# Shaping a nanobody against the RGS domain of RGS14

The target was the RGS domain of mouse Regulator of G-protein signaling 14 (RGS14).

Target sequence: SFERLLQDPRGLAYFTEFLKKEFSAENVTFWKACERFQQIPASDTKQLAQEAHNIYHEFLSSQALSPVNIDRQAWLSEEVLAQPRPDMFRAQQLQIFNLMKFDSYARFVKSPLYQECL

Starting nanobody, numbered sequentially rather than by an antibody scheme: EVQLVESGGGLVQPGGSLRLSCAASGFTFRFYLMSWVRQAPGKGLEWVATINRDGDSTDYVDSVKGRFTISRDNAKKSLYLQMNSLRAEDTAVYYCAKSTGRRGYRAFDYRGQGTLVTVSS

The two are predicted to dock like this:
Amino acid sequence: SFERLLQDPRGLAYFTEFLKKEFSAENVTFWKACERFQQIPASDTKQLAQEAHNIYHEFLSSQALSPVNIDRQAWLSEEVLAQPRPDMFRAQQLQIFNLMKFDSYARFVKSPLYQECL
Amino acid sequence: EVQLVESGGGLVQPGGSLRLSCAASGFTFRFYLMSWVRQAPGKGLEWVATINRDGDSTDYVDSVKGRFTISRDNAKKSLYLQMNSLRAEDTAVYYCAKSTGRRGYRAFDYRGQGTLVTVSS
């Protein structure tokens, strides 16, 4: 399943290579960054602030360097960075997870890279 | 592979109207925000409009608000731009793009040849 693929380091590496060939690797990079971010303890306010800033400006701002495809209703204003929480990106992460699961993964499982991964 | 084919451009007088179309293939169209971008002669790319997945939320650059309407048909995998009250400054090659965010696009997200709109008296 896609969920198991993301948990398996080998499967994730193959899927990442597939996304690079489709020029969509920002999706899995964003997803992984959000996974690591939610593991930061809420008490570690310095690390939360730094990593929230990094994720927002790399993927989510209107001028992001590697923007991901997020519906308007889930857009975040920069003001959320003033009070970061470990779960602040969960809605955005879910949208990108579903995009990958129902678009990219469907093609990946039919690809030569998937056969090599088995 | 991702393919985007724009059509509907042409020569039109100021104040006129055109409707642009974009046929999409090679990706699951309904899962992506879609955008129109344009490039005037000798200028860089300018974002024009974005529409969300379901078509119920849109955003426009200020210079086209009230004149342009972006729409989509997910069953036909098609994106549209209705352009009314056209002005000389709207002259550009128009591209559709598989959007990567709000107003974001990457060079690989607009892969069609575009469709030329010329507004001239």
């Amino acid at each position: 399943s896609f969920e198991r693929l993301l948990q398996d380091p080998r499967g994730l590496a193959y899927f990442t290579e597939f996304l690079k060939k489709e020029f969509s690797a920002e999706n899995v990079t964003f997803w992984k960054a959000c996974e690591r971010f939610q593991q930061i303890p809420a008490s570690d306010t310095k690390q939360l602030a730094q990593e929230a800033h990094n994720i927002y400006h790399e993927f989510l701002s209107s001028q992001a360097l590697s923007p991901v495809n997020i519906d308007r209703q889930a857009w975040l204003s920069e003001e959320v960075l003033a009070q970061p929480r470990p779960d602040m990106f969960r809605a955005q992460q879910l949208q990108i997870f579903n995009l990958m699961k129902f678009d990219s993964y469907a093609r990946f499982v039919k690809s030569p890279l998937y056969q090599e991964c088995l | 592979e991702v393919q985007l084919v724009e059509s509907g451009g042409g020569l039109v007088q100021p104040g006129g109207s055109l409707r642009l179309s974009c046929a999409a293939s090679g990706f699951t169209f309904r899962f992506y925000l879609m955008s129109w971008v344009r490039q005037a002669p000798g200028k860089g790319l300018e974002w024009v409009a974005t529409i969300n997945r379901d078509g119920d939320s849109t955003d426009y650059v200020d210079s086209v608000k009230g004149r342009f309407t972006i729409s989509r048909d997910n069953a036909k995998k098609s994106l549209y731009l209705q352009m009314n009250s056209l002005r000389a400054e709207d002259t550009a090659v128009y591209y559709c793009a598989k959007s990567t965010g709000r107003r974001g696009y990457r060079a690989f997200d607009y892969r069609g040849q575009g469709t030329l709109v010329t507004v001239s008296s």

All structures and changes in binding were computed predictions, and none was checked by experiment.

## The three CDR loops

Design 1 made a swap in each of the binder's loops: Y32N in CDR1, S57Y in CDR2 and T100A in CDR3. The starting nanobody had no reliable placement on the target, so the old residues had no assignable contacts. The variant was just as poor by the score and equally hard to place, leaving the start as the current lead.

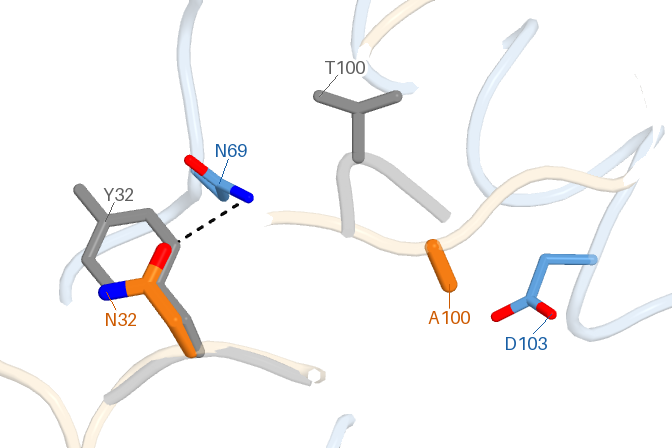
Binder swaps T100A and Y32N near target N69 and D103, with the old binder laid onto the new pose, old side chains in gray, new ones in orange and target residues in blue. Each close-up shows one of several predicted models, with close polar atoms joined by dashes; only those that persist from model to model count as bonds in the text.

Design 2 combined G26E and Y32H in CDR1 with N52H in CDR2 and S99Y in CDR3. Predicted binding stayed poor, and no trustworthy pose emerged.

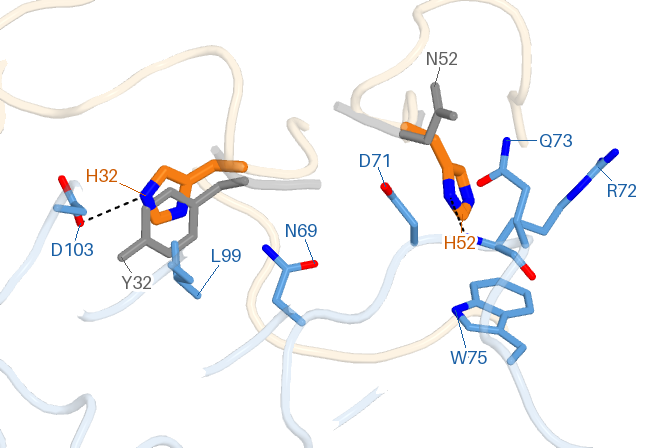
Y32H and N52H with target N69, D71, R72, W75, L99 and D103.

Design 3 changed only CDR3, where T100N replaced a hydroxyl side chain with an amide. There was neither a predicted gain nor a loss, and the placement remained uncertain.

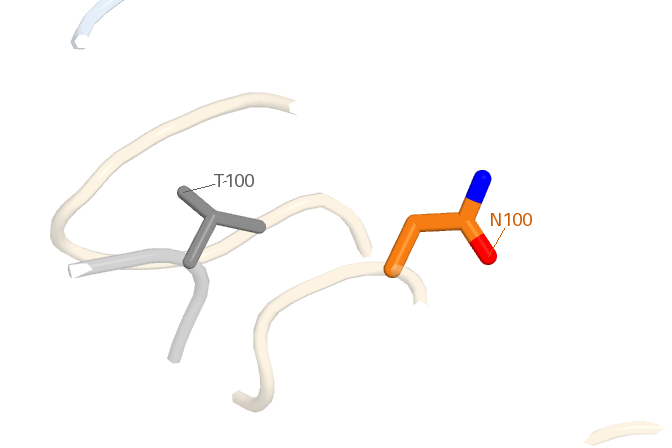
T100N, with the old binder laid onto the new pose and no target residue near enough to draw.

Design 4 added a hydroxyl to a CDR1 ring through F27Y. By the score it was about level with the start, again without a dependable pose.

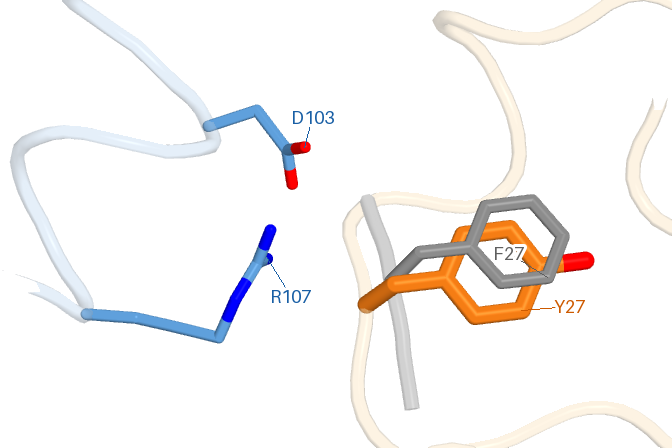
F27Y with target D103 and R107.

Design 5 brought together G26Q and F31R in CDR1 and G104M in CDR3. The prediction was as poor as before and offered no contacts to interpret.

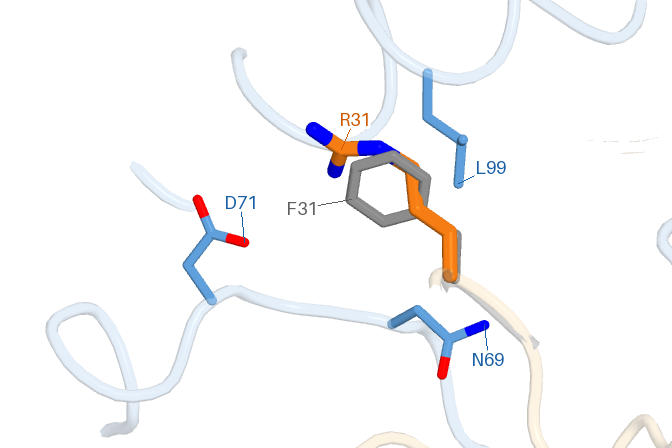
F31R with target N69, D71 and L99, the old binder overlaid on the new pose.

Design 6, also built on the unplaced start, carried S57D in CDR2 with R102W and F108M in CDR3. The modelled interface improved, and this became the current lead. In a pose that could now be read, binder D57 formed a salt bridge with target R72, binder D57 and W102 both lay against that arginine, and binder M108 rested on target F23. Arginine pairs well with carboxylates and aromatic rings, which may have helped settle the pose, but no single swap could be credited.

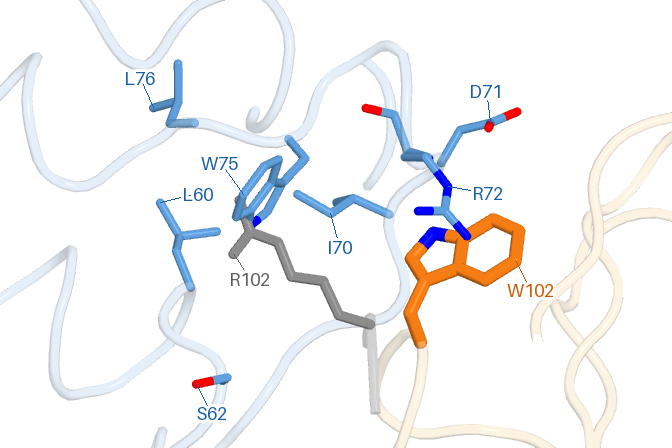
R102W among target L60, S62, I70, D71, R72 and W75.

## Around target N69, D103 and E26

Design 7 made the CDR1 swap L33Y. The leucine had rested against target N69 and hydrogen-bonded to it through its own backbone. The swap was predicted to weaken binding and was not kept. The pose became unreliable, perhaps because the larger ring did not fit with the surrounding loops as they then stood.

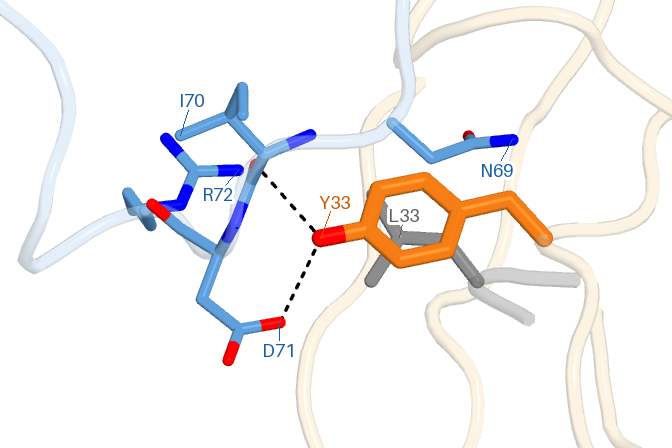
L33Y with target N69, I70, D71 and R72.

Design 8 combined Y32K, R53L and T100W. In CDR1, Y32 had contacted target L99 and D103 and hydrogen-bonded to the latter. In CDR2, R53 had formed hydrogen bonds with target N69 and Q95 and a salt bridge with target D71, while T100 in CDR3 had lain against target P67.

The result was a predicted loss, and design 6 remained the current lead. No credible pose survived. Leucine cannot reproduce arginine's polar bonds, which was one plausible cause, though either other swap could have contributed.

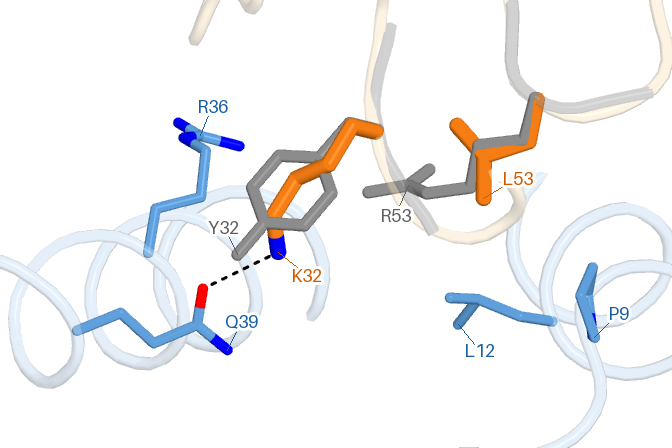
R53L and Y32K with target P9, L12, R36 and Q39, the old binder overlaid on the new pose.

Design 9 introduced G26Y and F27Y in CDR1 and R106W in CDR3. Binder G26 had only grazed target R107, and binder F27 had brushed target D103 and R107. Binder R106 had made a salt bridge with target E26 and a hydrogen bond to the backbone of target F23. This design was inferior by the score and was set aside. It could not be placed reliably, so the effects of added bulk and a lost charge pair could not be separated.

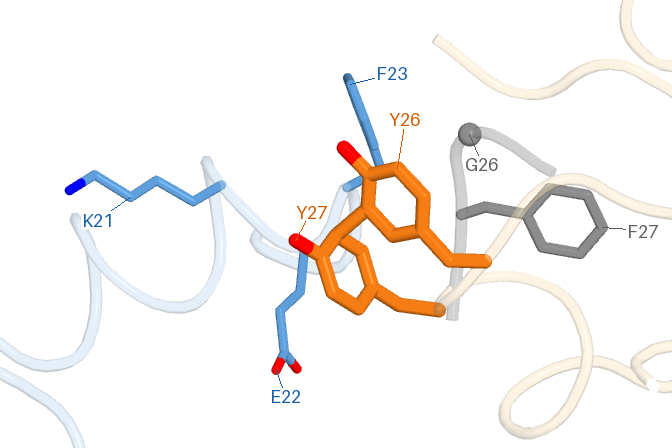
F27Y and G26Y with target K21, E22 and F23, the old binder overlaid on the new pose.

## CDR1 on the helix bearing target F102 and D103

Design 10 made the swap F31I, removing a ring that had leaned on target F102. Predicted binding was essentially unchanged, so design 6 stayed in place. The isoleucine touched both L99 and F102 of the target. Elsewhere, binder G26 gained a backbone hydrogen bond to target R107, while binder R53 lost hydrogen bonds to the target's N69 and Q95 side chains. A branched hydrophobe seemed an adequate substitute here, with gains and losses perhaps cancelling.

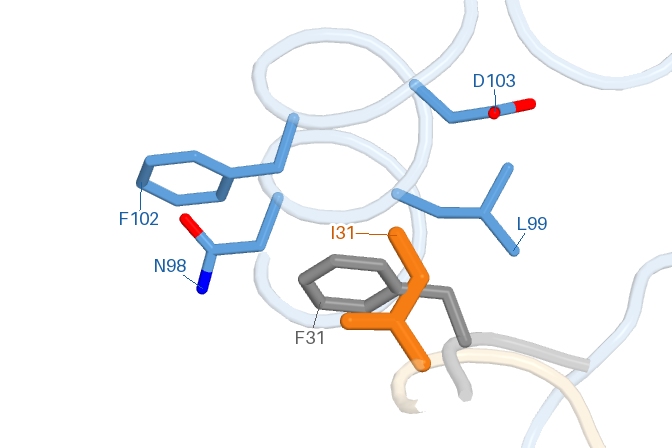
F31I beside target N98, L99, F102 and D103.

Design 11 carried T28R. The threonine had sat against target D103, hydrogen-bonding to it through both backbone and side chain. A slight predicted gain made this the current lead. Binder R28 kept the packing and backbone bond with target D103, and traded the side-chain bond for one to the backbone of target F102. Binder D57 also stopped packing against target R72. Such an exchange of contacts seemed consistent with so small an effect.

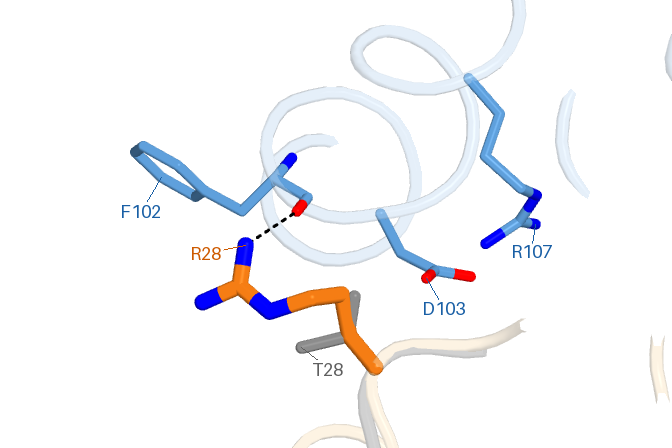
T28R beside target F102, D103 and R107.

## The target stretch from P67 to W75 and the neighbouring helix

Design 12 combined L33Y, N52W, T100N and W102R. Binder L33 still contacted target N69, whereas binder N52 had no steady partner. In CDR3, T100 had touched target P67 and made backbone-to-backbone bonds with target V68 and N69, and W102 had lain against target R72 and W75. The combination was predicted to strengthen binding and became the current lead.

The pose shifted. Binder W52 now covered target D71, R72 and W75, while the restored R102 of the binder met target S62. Binder Y33 kept the contacts with target N69 and added a hydrogen bond to the backbone of target I70. Binder N100 hydrogen-bonded to target E26 and the backbone of target P67, and binder M108 left target F23.

In effect, a CDR2 tryptophan took over the patch that a CDR3 tryptophan had occupied, although its share of the gain was not isolated. L33Y alone had been a predicted loss and T100N alone had made no difference, so their value probably depended on their neighbours and the pose.

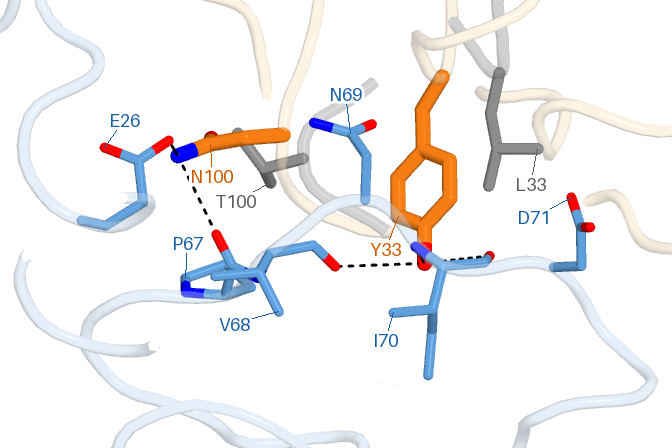
T100N and L33Y with target E26, P67, V68, N69, I70 and D71.

Design 13 joined two reversions, R28T and W52N, to D57G. Binder R28 had engaged target F102 and D103, binder W52 had covered target D71, R72 and W75, and binder D57 by now only skimmed target R72. The modelled interface deteriorated, leaving design 12 as the current lead.

Binder T28 bonded to both target D103 and the backbone of target F102, so that backbone contact did not require arginine. Binder N52, however, scarcely reached target R72 and W75, and binder G57 had no stable contact. Losing the broad tryptophan surface was a likely cause, though the hydrogen bonds from binder Y33 to target N69 and from binder N100 to target E26 also disappeared.

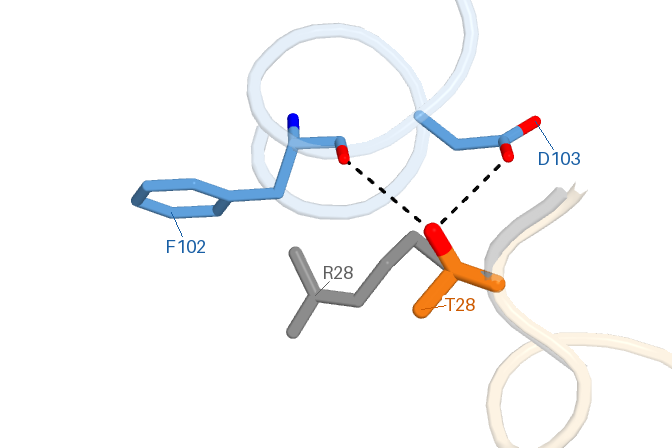
R28T beside target F102 and D103.

Design 14 made the CDR1 swap F31L, where the ring had been lying on target L99 and F102. It proved inferior by the score and was dropped. The leucine touched target L99 and D103 and made a backbone bond to target N69, but the pose shifted, and neither it nor binder R28 packed against target F102. Isoleucine had kept that contact in an earlier background at no predicted cost, suggesting that reaching target F102 mattered more than being aromatic.

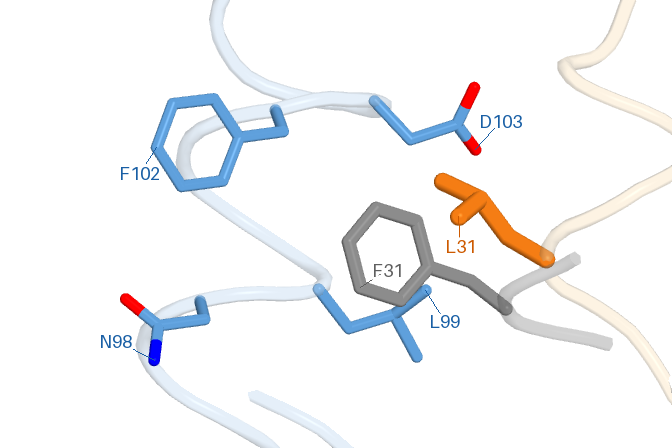
F31L beside target N98, L99, F102 and D103.

Design 15 applied D57G alone to design 12, removing a CDR2 side chain that had only marginal contact with target R72. The predicted gain was large, and this became the current lead. Glycine itself hardly touched that arginine, but binder D56 gained a hydrogen bond to target Q73, binder Y33 gained one to target W75, and binder N100 settled against target P67.

Glycine's small size and backbone freedom may have let the neighbouring residues seat better. The same swap had been part of the predicted loss in design 13, which pointed to the accompanying reversions as the trouble there.

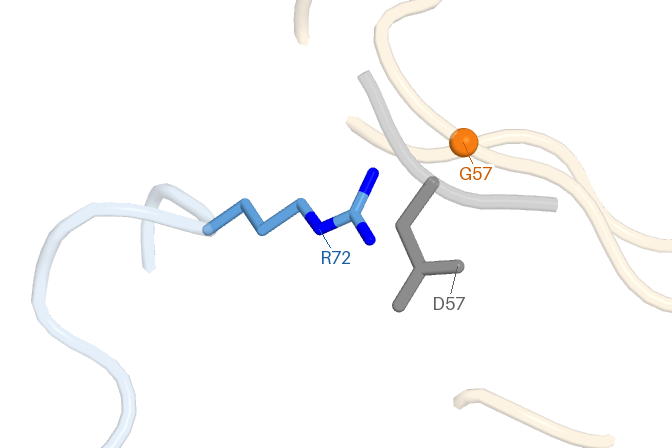
D57G beside target R72.

## The whole interface

Design 15 was the best overall and far superior to the start by the score, with a confidently modelled interface. It carried T28R, L33Y, N52W, S57G, T100N and F108M.

Final sequence: EVQLVESGGGLVQPGGSLRLSCAASGFRFRFYYMSWVRQAPGKGLEWVATIWRDGDGTDYVDSVKGRFTISRDNAKKSLYLQMNSLRAEDTAVYYCAKSNGRRGYRAMDYRGQGTLVTVSS

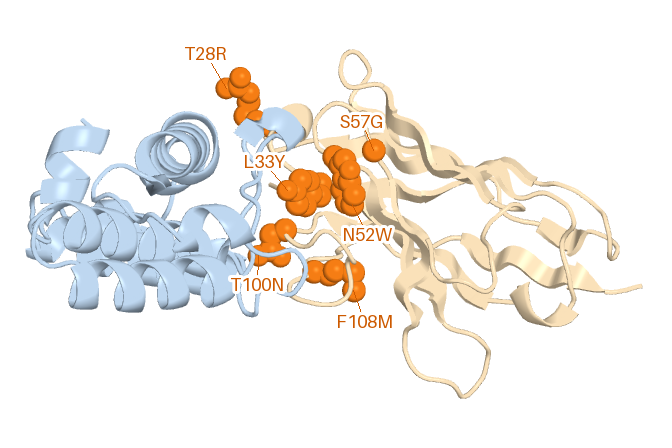
The final complex, with the target in pale blue, the binder in pale orange and side chains that differ from the start as orange spheres.

The predictions favored a binder that spanned two patches. On the helix bearing target L99, F102 and D103, they favored a hydrophobe at binder position 31 that reached the target's phenylalanine, a retained tyrosine at 32 bonding to its aspartate, and, slightly, arginine over threonine at 28.

Along target P67 to W75, the favored binder had a broad aromatic at 52, an arginine at 53 to pair with target D71, and glycine at 57, the clearest single-swap gain once the binder's W52 was present. Tyrosine at binder position 33 and asparagine at 100 supplied hydrogen bonds, the latter reaching target E26, but both were supported only in combination.

The predictions argued against leucine at binder position 31, tyrosine at 33 without its companion swaps, and reverting 28 and 52 together. They also disfavored the grouped swaps that removed the salt-bridging binder residues R53 or R106 while adding bulky aromatics.